Nanobody variants against a bacterial GIY-YIG domain-containing protein

An isoleucine on a helix near the C terminus marked the site on the target, a bacterial GIY-YIG domain-containing protein. Helices and strands around it offered further hydrophobic side chains and several basic ones. The binder was a 120-residue nanobody. Every structure and binding effect described here was computed, and none was measured.

Target sequence: MYFIYLLRCSDNSLYCGQTKNLKRRIKEHNSNDSKSKYTRARRPVKLVYFEKYKTINKALKREFEIKKMTKGKKEELIINLQNNLNHL

Starting nanobody: QVQLVESGGGLVQAGGSLRLSCAASGFTGDIVVMAWYRQAPGKQRELVAAISDGGGAKYADFVKGRFTISRGNAKNTVYLQMNSLSVEDTAVYYCATGITDPEEIITLYWGQGTQVTVSS

Folding the sequences together gives this model.
Amino acid sequence: MYFIYLLRCSDNSLYCGQTKNLKRRIKEHNSNDSKSKYTRARRPVKLVYFEKYKTINKALKREFEIKKMTKGKKEELIINLQNNLNHL
Amino acid sequence: QVQLVESGGGLVQAGGSLRLSCAASGFTGDIVVMAWYRQAPGKQRELVAAISDGGGAKYADFVKGRFTISRGNAKNTVYLQMNSLSVEDTAVYYCATGITDPEEIITLYWGQGTQVTVSS
């Protein structure tokens, strides 16, 4: 299972990433020795959105799509999360 | 346990205003979205307005210009200012909140609802 996720950074910006383990990756982003320069500089970060995919190819395609979105479009994904959770 | 407590509903004349409040408590994670839904008799529950943890807001088409969603100073409270109310706004209004827990799972929680009745 592959996850695409959005993090809310301390400066109110959004970061998009891909991982197989959300819990581990969020802890890594918030650590002092994180290799992600963007989120390390903007700690703490918190999970605000995710999508699940069975294949890496679908996850990478979606990550690319989300990374091209404006901040406003990404905010719409977060707002619509309750619809996704309601559909399982 | 997570609790959502709505308040501010009631009876109002058409053209009038109400302010709904919802306070979330009993959670250990972060609120990522807060929203208001409504359900009139015989209709499906529908989104009225939502606000993200970053402050971005979305409104249903039928709401434009009349209602305003906002968050309180404490991040756990959401308001819906409803102006220029009409009989068609009569419904039970529900607070909904997406909350992360320590396991990084996002769960949607619902309030019990507050009745809004608009009389002509």

Numbering ran sequentially along each chain, not by an antibody scheme. In the starting model, that isoleucine, target I79, lay against binder V33, S52 and K58. Binder D53 formed salt bridges with target R8 and K46, and binder I106 rested on target Y49, F50 and L81. Each trial applied its swaps to the template, meaning the best nanobody so far, and was compared with it.

Trial 1. For S52->E + L108->D, the model expected binding to fall sharply. In the template, S52 of CDR2 hydrogen-bonded to target E75 and touched I79, while L108 of CDR3 leaned on target L85. The variant could not be placed reliably. One new carboxylate may have been repelled by E75 and the other ill suited to a leucine neighbor, but their effects were not separated.

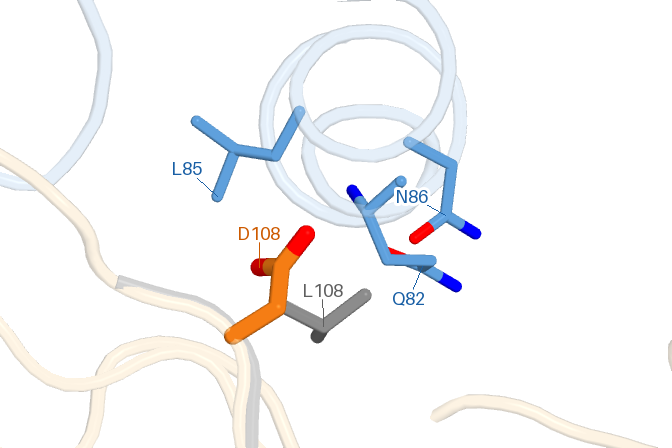
L108->D laid onto the template's pose, with the old side chain in gray, the new one in orange, and target Q82, L85 and N86 in blue. The close-ups each come from a single predicted structure, whose polar contacts are dashed; the text goes by what most predictions agree on, which may be fewer bonds.

Trial 2. Carrying V33->Y, the binder was impaired in predicted binding relative to the template. V33 of CDR1 had sat against target I79, and with tyrosine no dependable pose emerged. The phenol ring was probably too large for a spot that suited a compact aliphatic group.

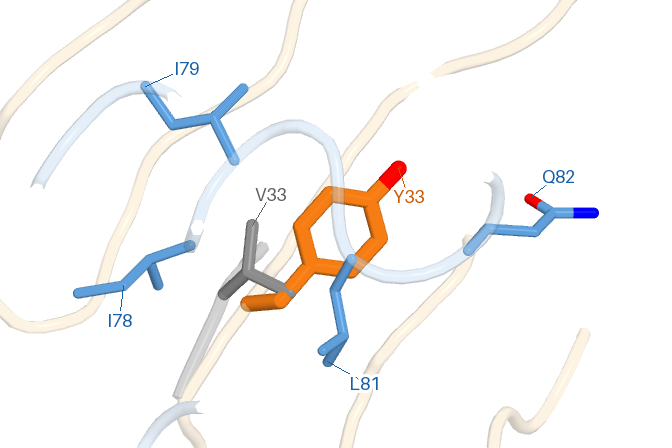
V33->Y beside target I78, I79, L81 and Q82.

Trial 3. Against the target, S52->K made for a far worse binder in the model. The serine had met target E75 and I79, whereas the lysine variant had no trustworthy placement. A positive charge might have complemented E75, so the length of the side chain seemed the likelier problem.

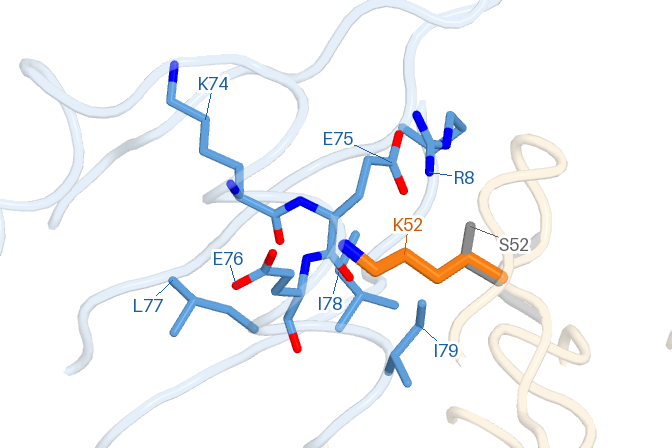
S52->K laid onto the template's pose, with target R8 and the stretch from K74 to I79.

Trial 4. The D30->S + V32->I variant was predicted to bind the target far better. Both CDR1 positions kept their partners, residue 30 on target K46 and residue 32 on target V48. Binder V33 gained target I78 and Q82, and binder T100 reached K46, although binder E103 lost its salt bridge to target K23. Isoleucine's extra carbon may have improved the fit against V48, but neither swap was tested alone. Both entered the template.

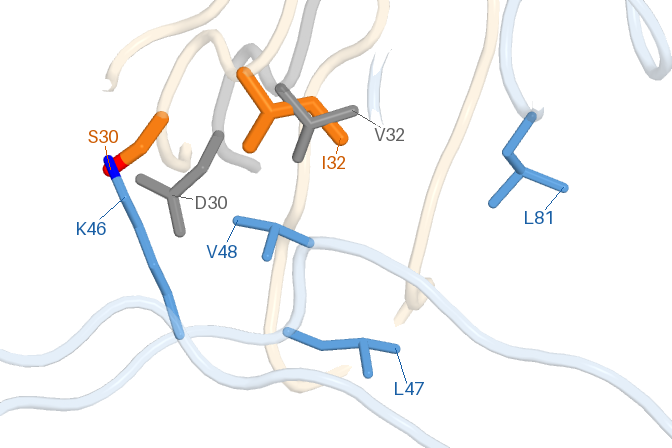
D30->S + V32->I with target K46, L47, V48 and L81.

Trial 5. With K58->G, the computed affinity stayed about where it was. The CDR2 lysine had lain on target I79 and hydrogen-bonded to N80, while glycine only grazed I79. Some neighboring contacts went too, but binder V33 and L108 picked up target L81. Either the lysine contributed little or these adjustments made up for it. The template kept K58.

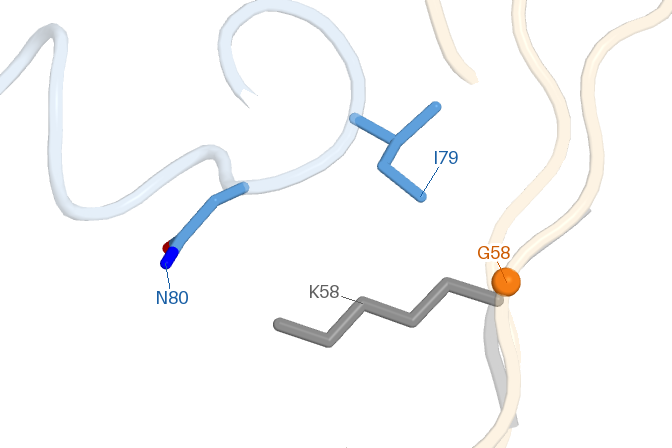
K58->G near target I79 and N80.

Trial 6. I32->L made the binder bind much worse in the prediction. Isoleucine had rested on target V48, and its isomer left the complex without a credible pose. Since valine and isoleucine both held that contact, branching at the beta carbon appeared to matter more than hydrophobicity alone.

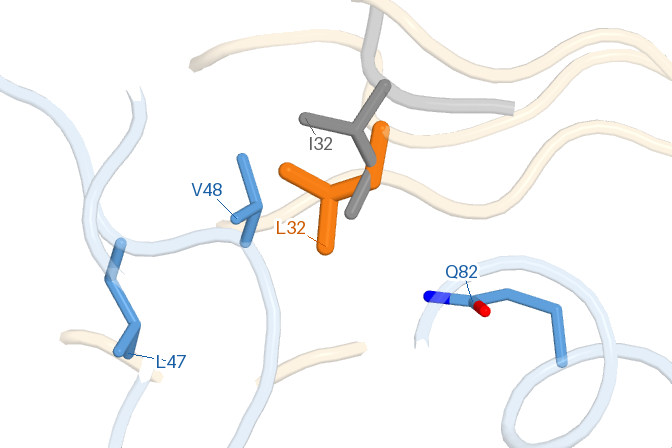
I32->L with target L47, V48 and Q82.

Trial 7. For I31->D + G98->H, the model expected a steep fall in binding. I31 of CDR1 had only brushed target K46, as G98 of CDR3 had target Q82, yet the variant found no reliable pose. Such light contacts did not explain the loss, and neither swap could be singled out.

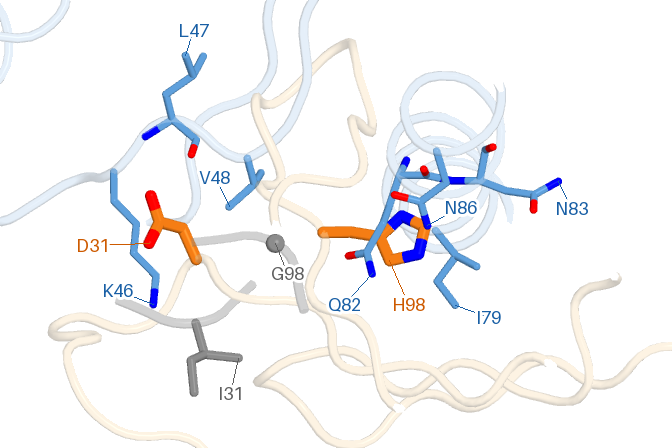
I31->D + G98->H laid onto the template's pose, with target residues including K46, V48, I79 and Q82.

Trial 8. Carrying A50->F, the binder was heavily impaired in modelled binding. A50 of CDR2 had been just within reach of target I79, and phenylalanine gave no convincing complex. There was probably room for a methyl group beside that helix but not for a ring.

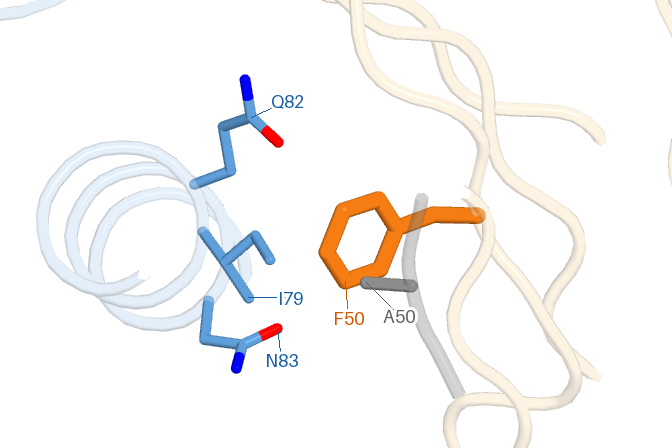
A50->F beside target I79, Q82 and N83.

Trial 9. G98->L made for a better predicted binder. Where glycine had skimmed target Q82, leucine settled against target N84, and the pose shifted. Binder V33 gained target L81, the backbone hydrogen bond between binder G54 and target N12 formed, and binder E103 recovered its salt bridge to target K23. Losses included the hydrogen bonds from binder Y37 and K58 to target N83 and N80. The benefit may have come from filling a gap, from the new seating, or from both. L98 joined the template.

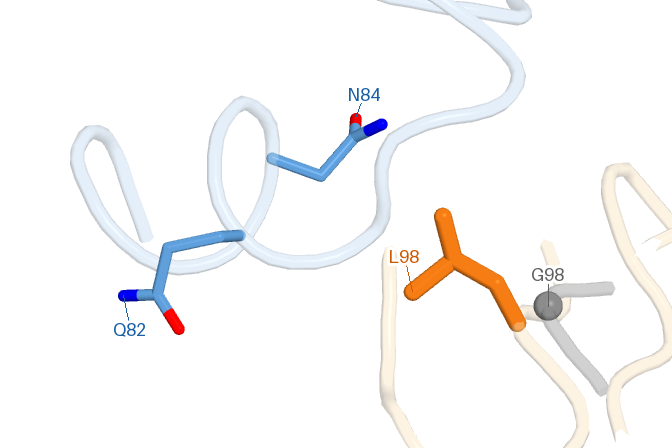
G98->L with target Q82 and N84.

Trial 10. The A50->L + L108->F variant was computed to bind far worse. Residue 50 stayed on target I79, while residue 108 went from target L81 and L85 to Q82, L85 and N86. The pose moved, taking binder V33 off target I78 and L81, and binder S52 off I79. Added bulk at either position may have levered the nanobody away from the hydrophobic face of the helix.

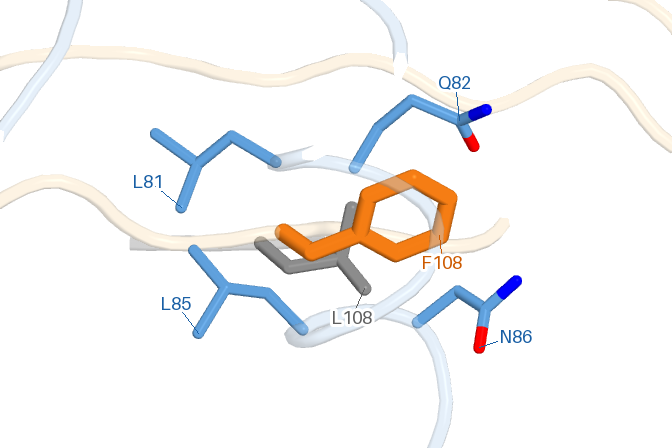
L108->F among target L81, Q82, L85 and N86.

Trial 11. With V33->W + S52->G, the predicted affinity fell steeply. V33 had nestled among target I78, I79 and L81, with S52 also on I79, and the variant could not be positioned with confidence. Crowding by tryptophan would agree with the earlier tyrosine result, though removing the serine side chain may also have contributed.

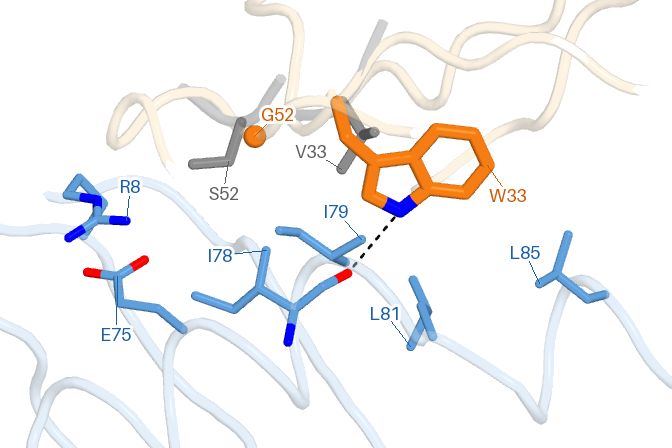
V33->W + S52->G with target residues including E75, I78, I79 and L81.

Trial 12. S52->M left the binder much weaker in the model. Methionine kept the contact with target I79 and reached E75, but binder V33 lost target I78 and L81, and binder L98 lost target N84, both turning to target Q82. The longer side chain apparently made its own contact at the expense of better ones nearby.

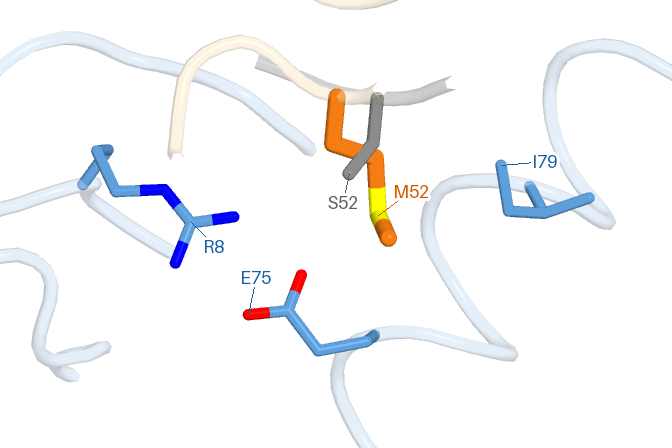
S52->M beside target R8, E75 and I79.

Trial 13. For G54->H + K58->F, the model expected binding to drop a long way. At CDR2 position 54, a backbone hydrogen bond to target N12 gave way to histidine packing against target R8 and N12. Phenylalanine lay on target I79, as lysine had. The loop may have needed glycine's backbone freedom to form that bond, but a penalty from F58 could not be excluded.

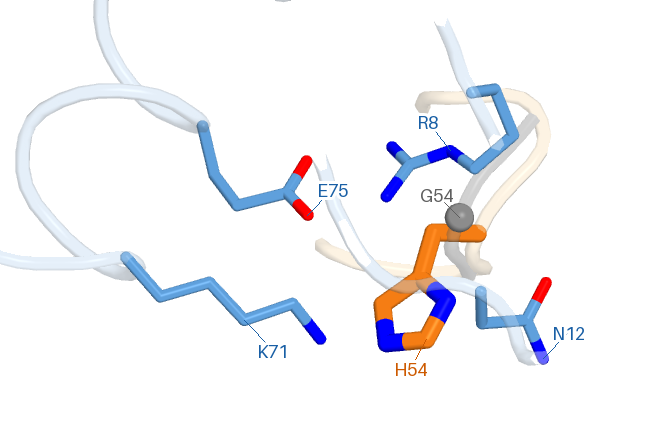
G54->H with target R8, N12, K71 and E75.

Trial 14. Carrying S52->Y, the binder was severely impaired in computed binding. Serine had fitted against target I79, and tyrosine yielded no reliable arrangement. Together with the lysine and methionine results, this suggested a tight space that rejected large side chains of any chemistry.

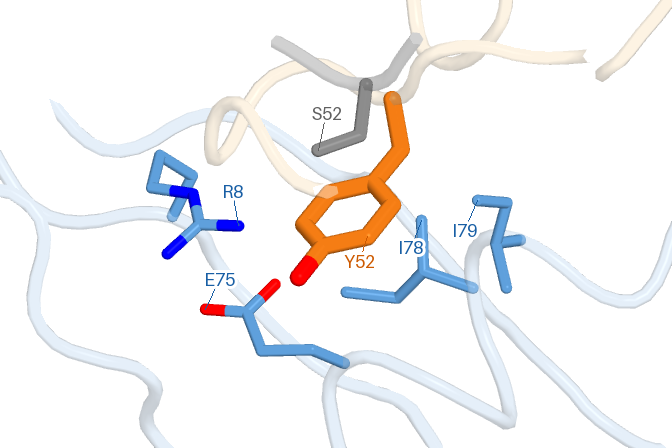
S52->Y near target R8, E75, I78 and I79.

Trial 15. Against the target, E104->I made for a better binder in the prediction. The CDR3 glutamate had touched target K23, I26 and L47, whereas isoleucine held no consistent contact. Instead, binder I105 gained target K23 and L47, and binder T100 gained target K46. The benefit therefore looked indirect, perhaps a loop adjustment that put hydrophobic I105 on a surface formerly met by a charged residue. I104 was carried into the template.

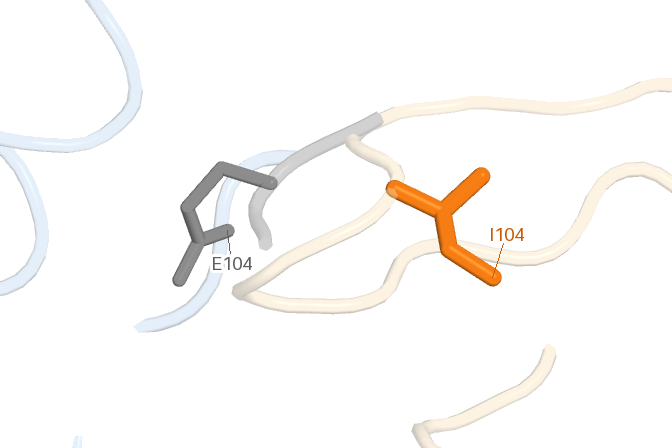
E104->I, with the previous binder laid onto the new pose and no target residue close enough to be drawn.

Trial 16. The P102->L variant was predicted to bind the target worse. The CDR3 proline had made only glancing contact with target K23. Leucine found no lasting partner, and binder I105 lost its contact with K23. Proline's rigidity may have helped hold the loop in position, and the template kept it.

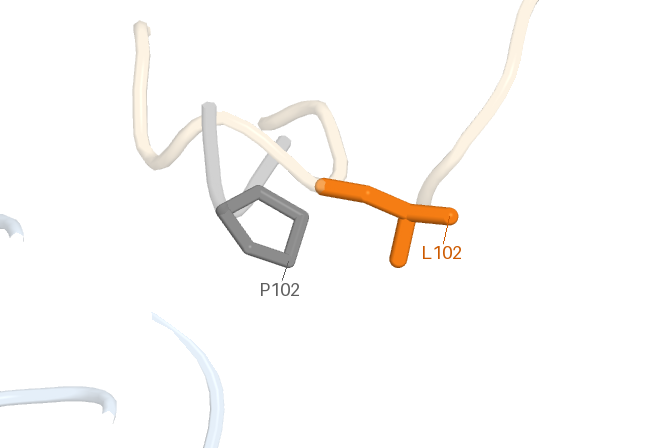
P102->L, with no target residue near enough to be shown.

The best design of the series carried D30->S + V32->I + G98->L + E104->I. It had a confidently modelled interface and was predicted to bind far better than the starting nanobody.

Final sequence: QVQLVESGGGLVQAGGSLRLSCAASGFTGSIIVMAWYRQAPGKQRELVAAISDGGGAKYADFVKGRFTISRGNAKNTVYLQMNSLSVEDTAVYYCATLITDPEIIITLYWGQGTQVTVSS

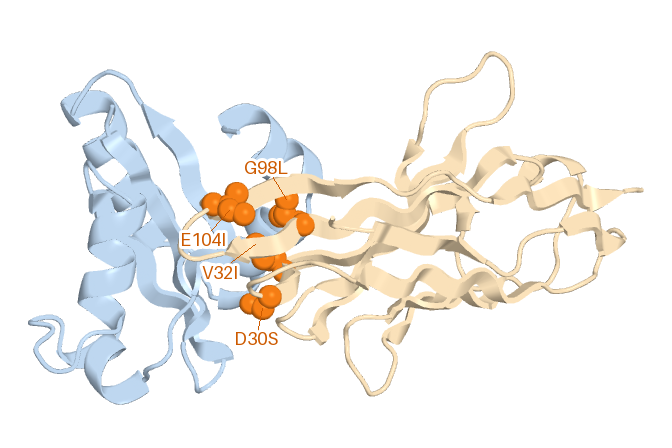
The whole final complex, with the target in pale blue, the binder in pale orange and the side chains that differ from the start as orange spheres.

Overall, the predictions favored a binder that covered two hydrophobic surfaces with closely fitting side chains. On the target helix bearing I78, I79 and L81, that meant compact V33 and small A50 and S52, with binder L98 on target N84 and binder L108 on target L81 and L85. On the target strand from L47 to F50, it meant beta-branched I32 together with I105 and I106. Polar contacts completed the final model, with binder D53 bridging target R8 and K46 and binder E103 pairing with target K27, although positions 53, 103, 105 and 106 were never varied.

In CDR3, the predictions preferred proline to leucine at 102 and isoleucine to glutamate at 104, probably for loop shape, while the K58 side chain looked dispensable when tested. They disfavored long or bulky residues at binder position 52, aromatic rings at 33 or 50, and leucine at 32. Added bulk close to target I79 was the most consistent thing to avoid.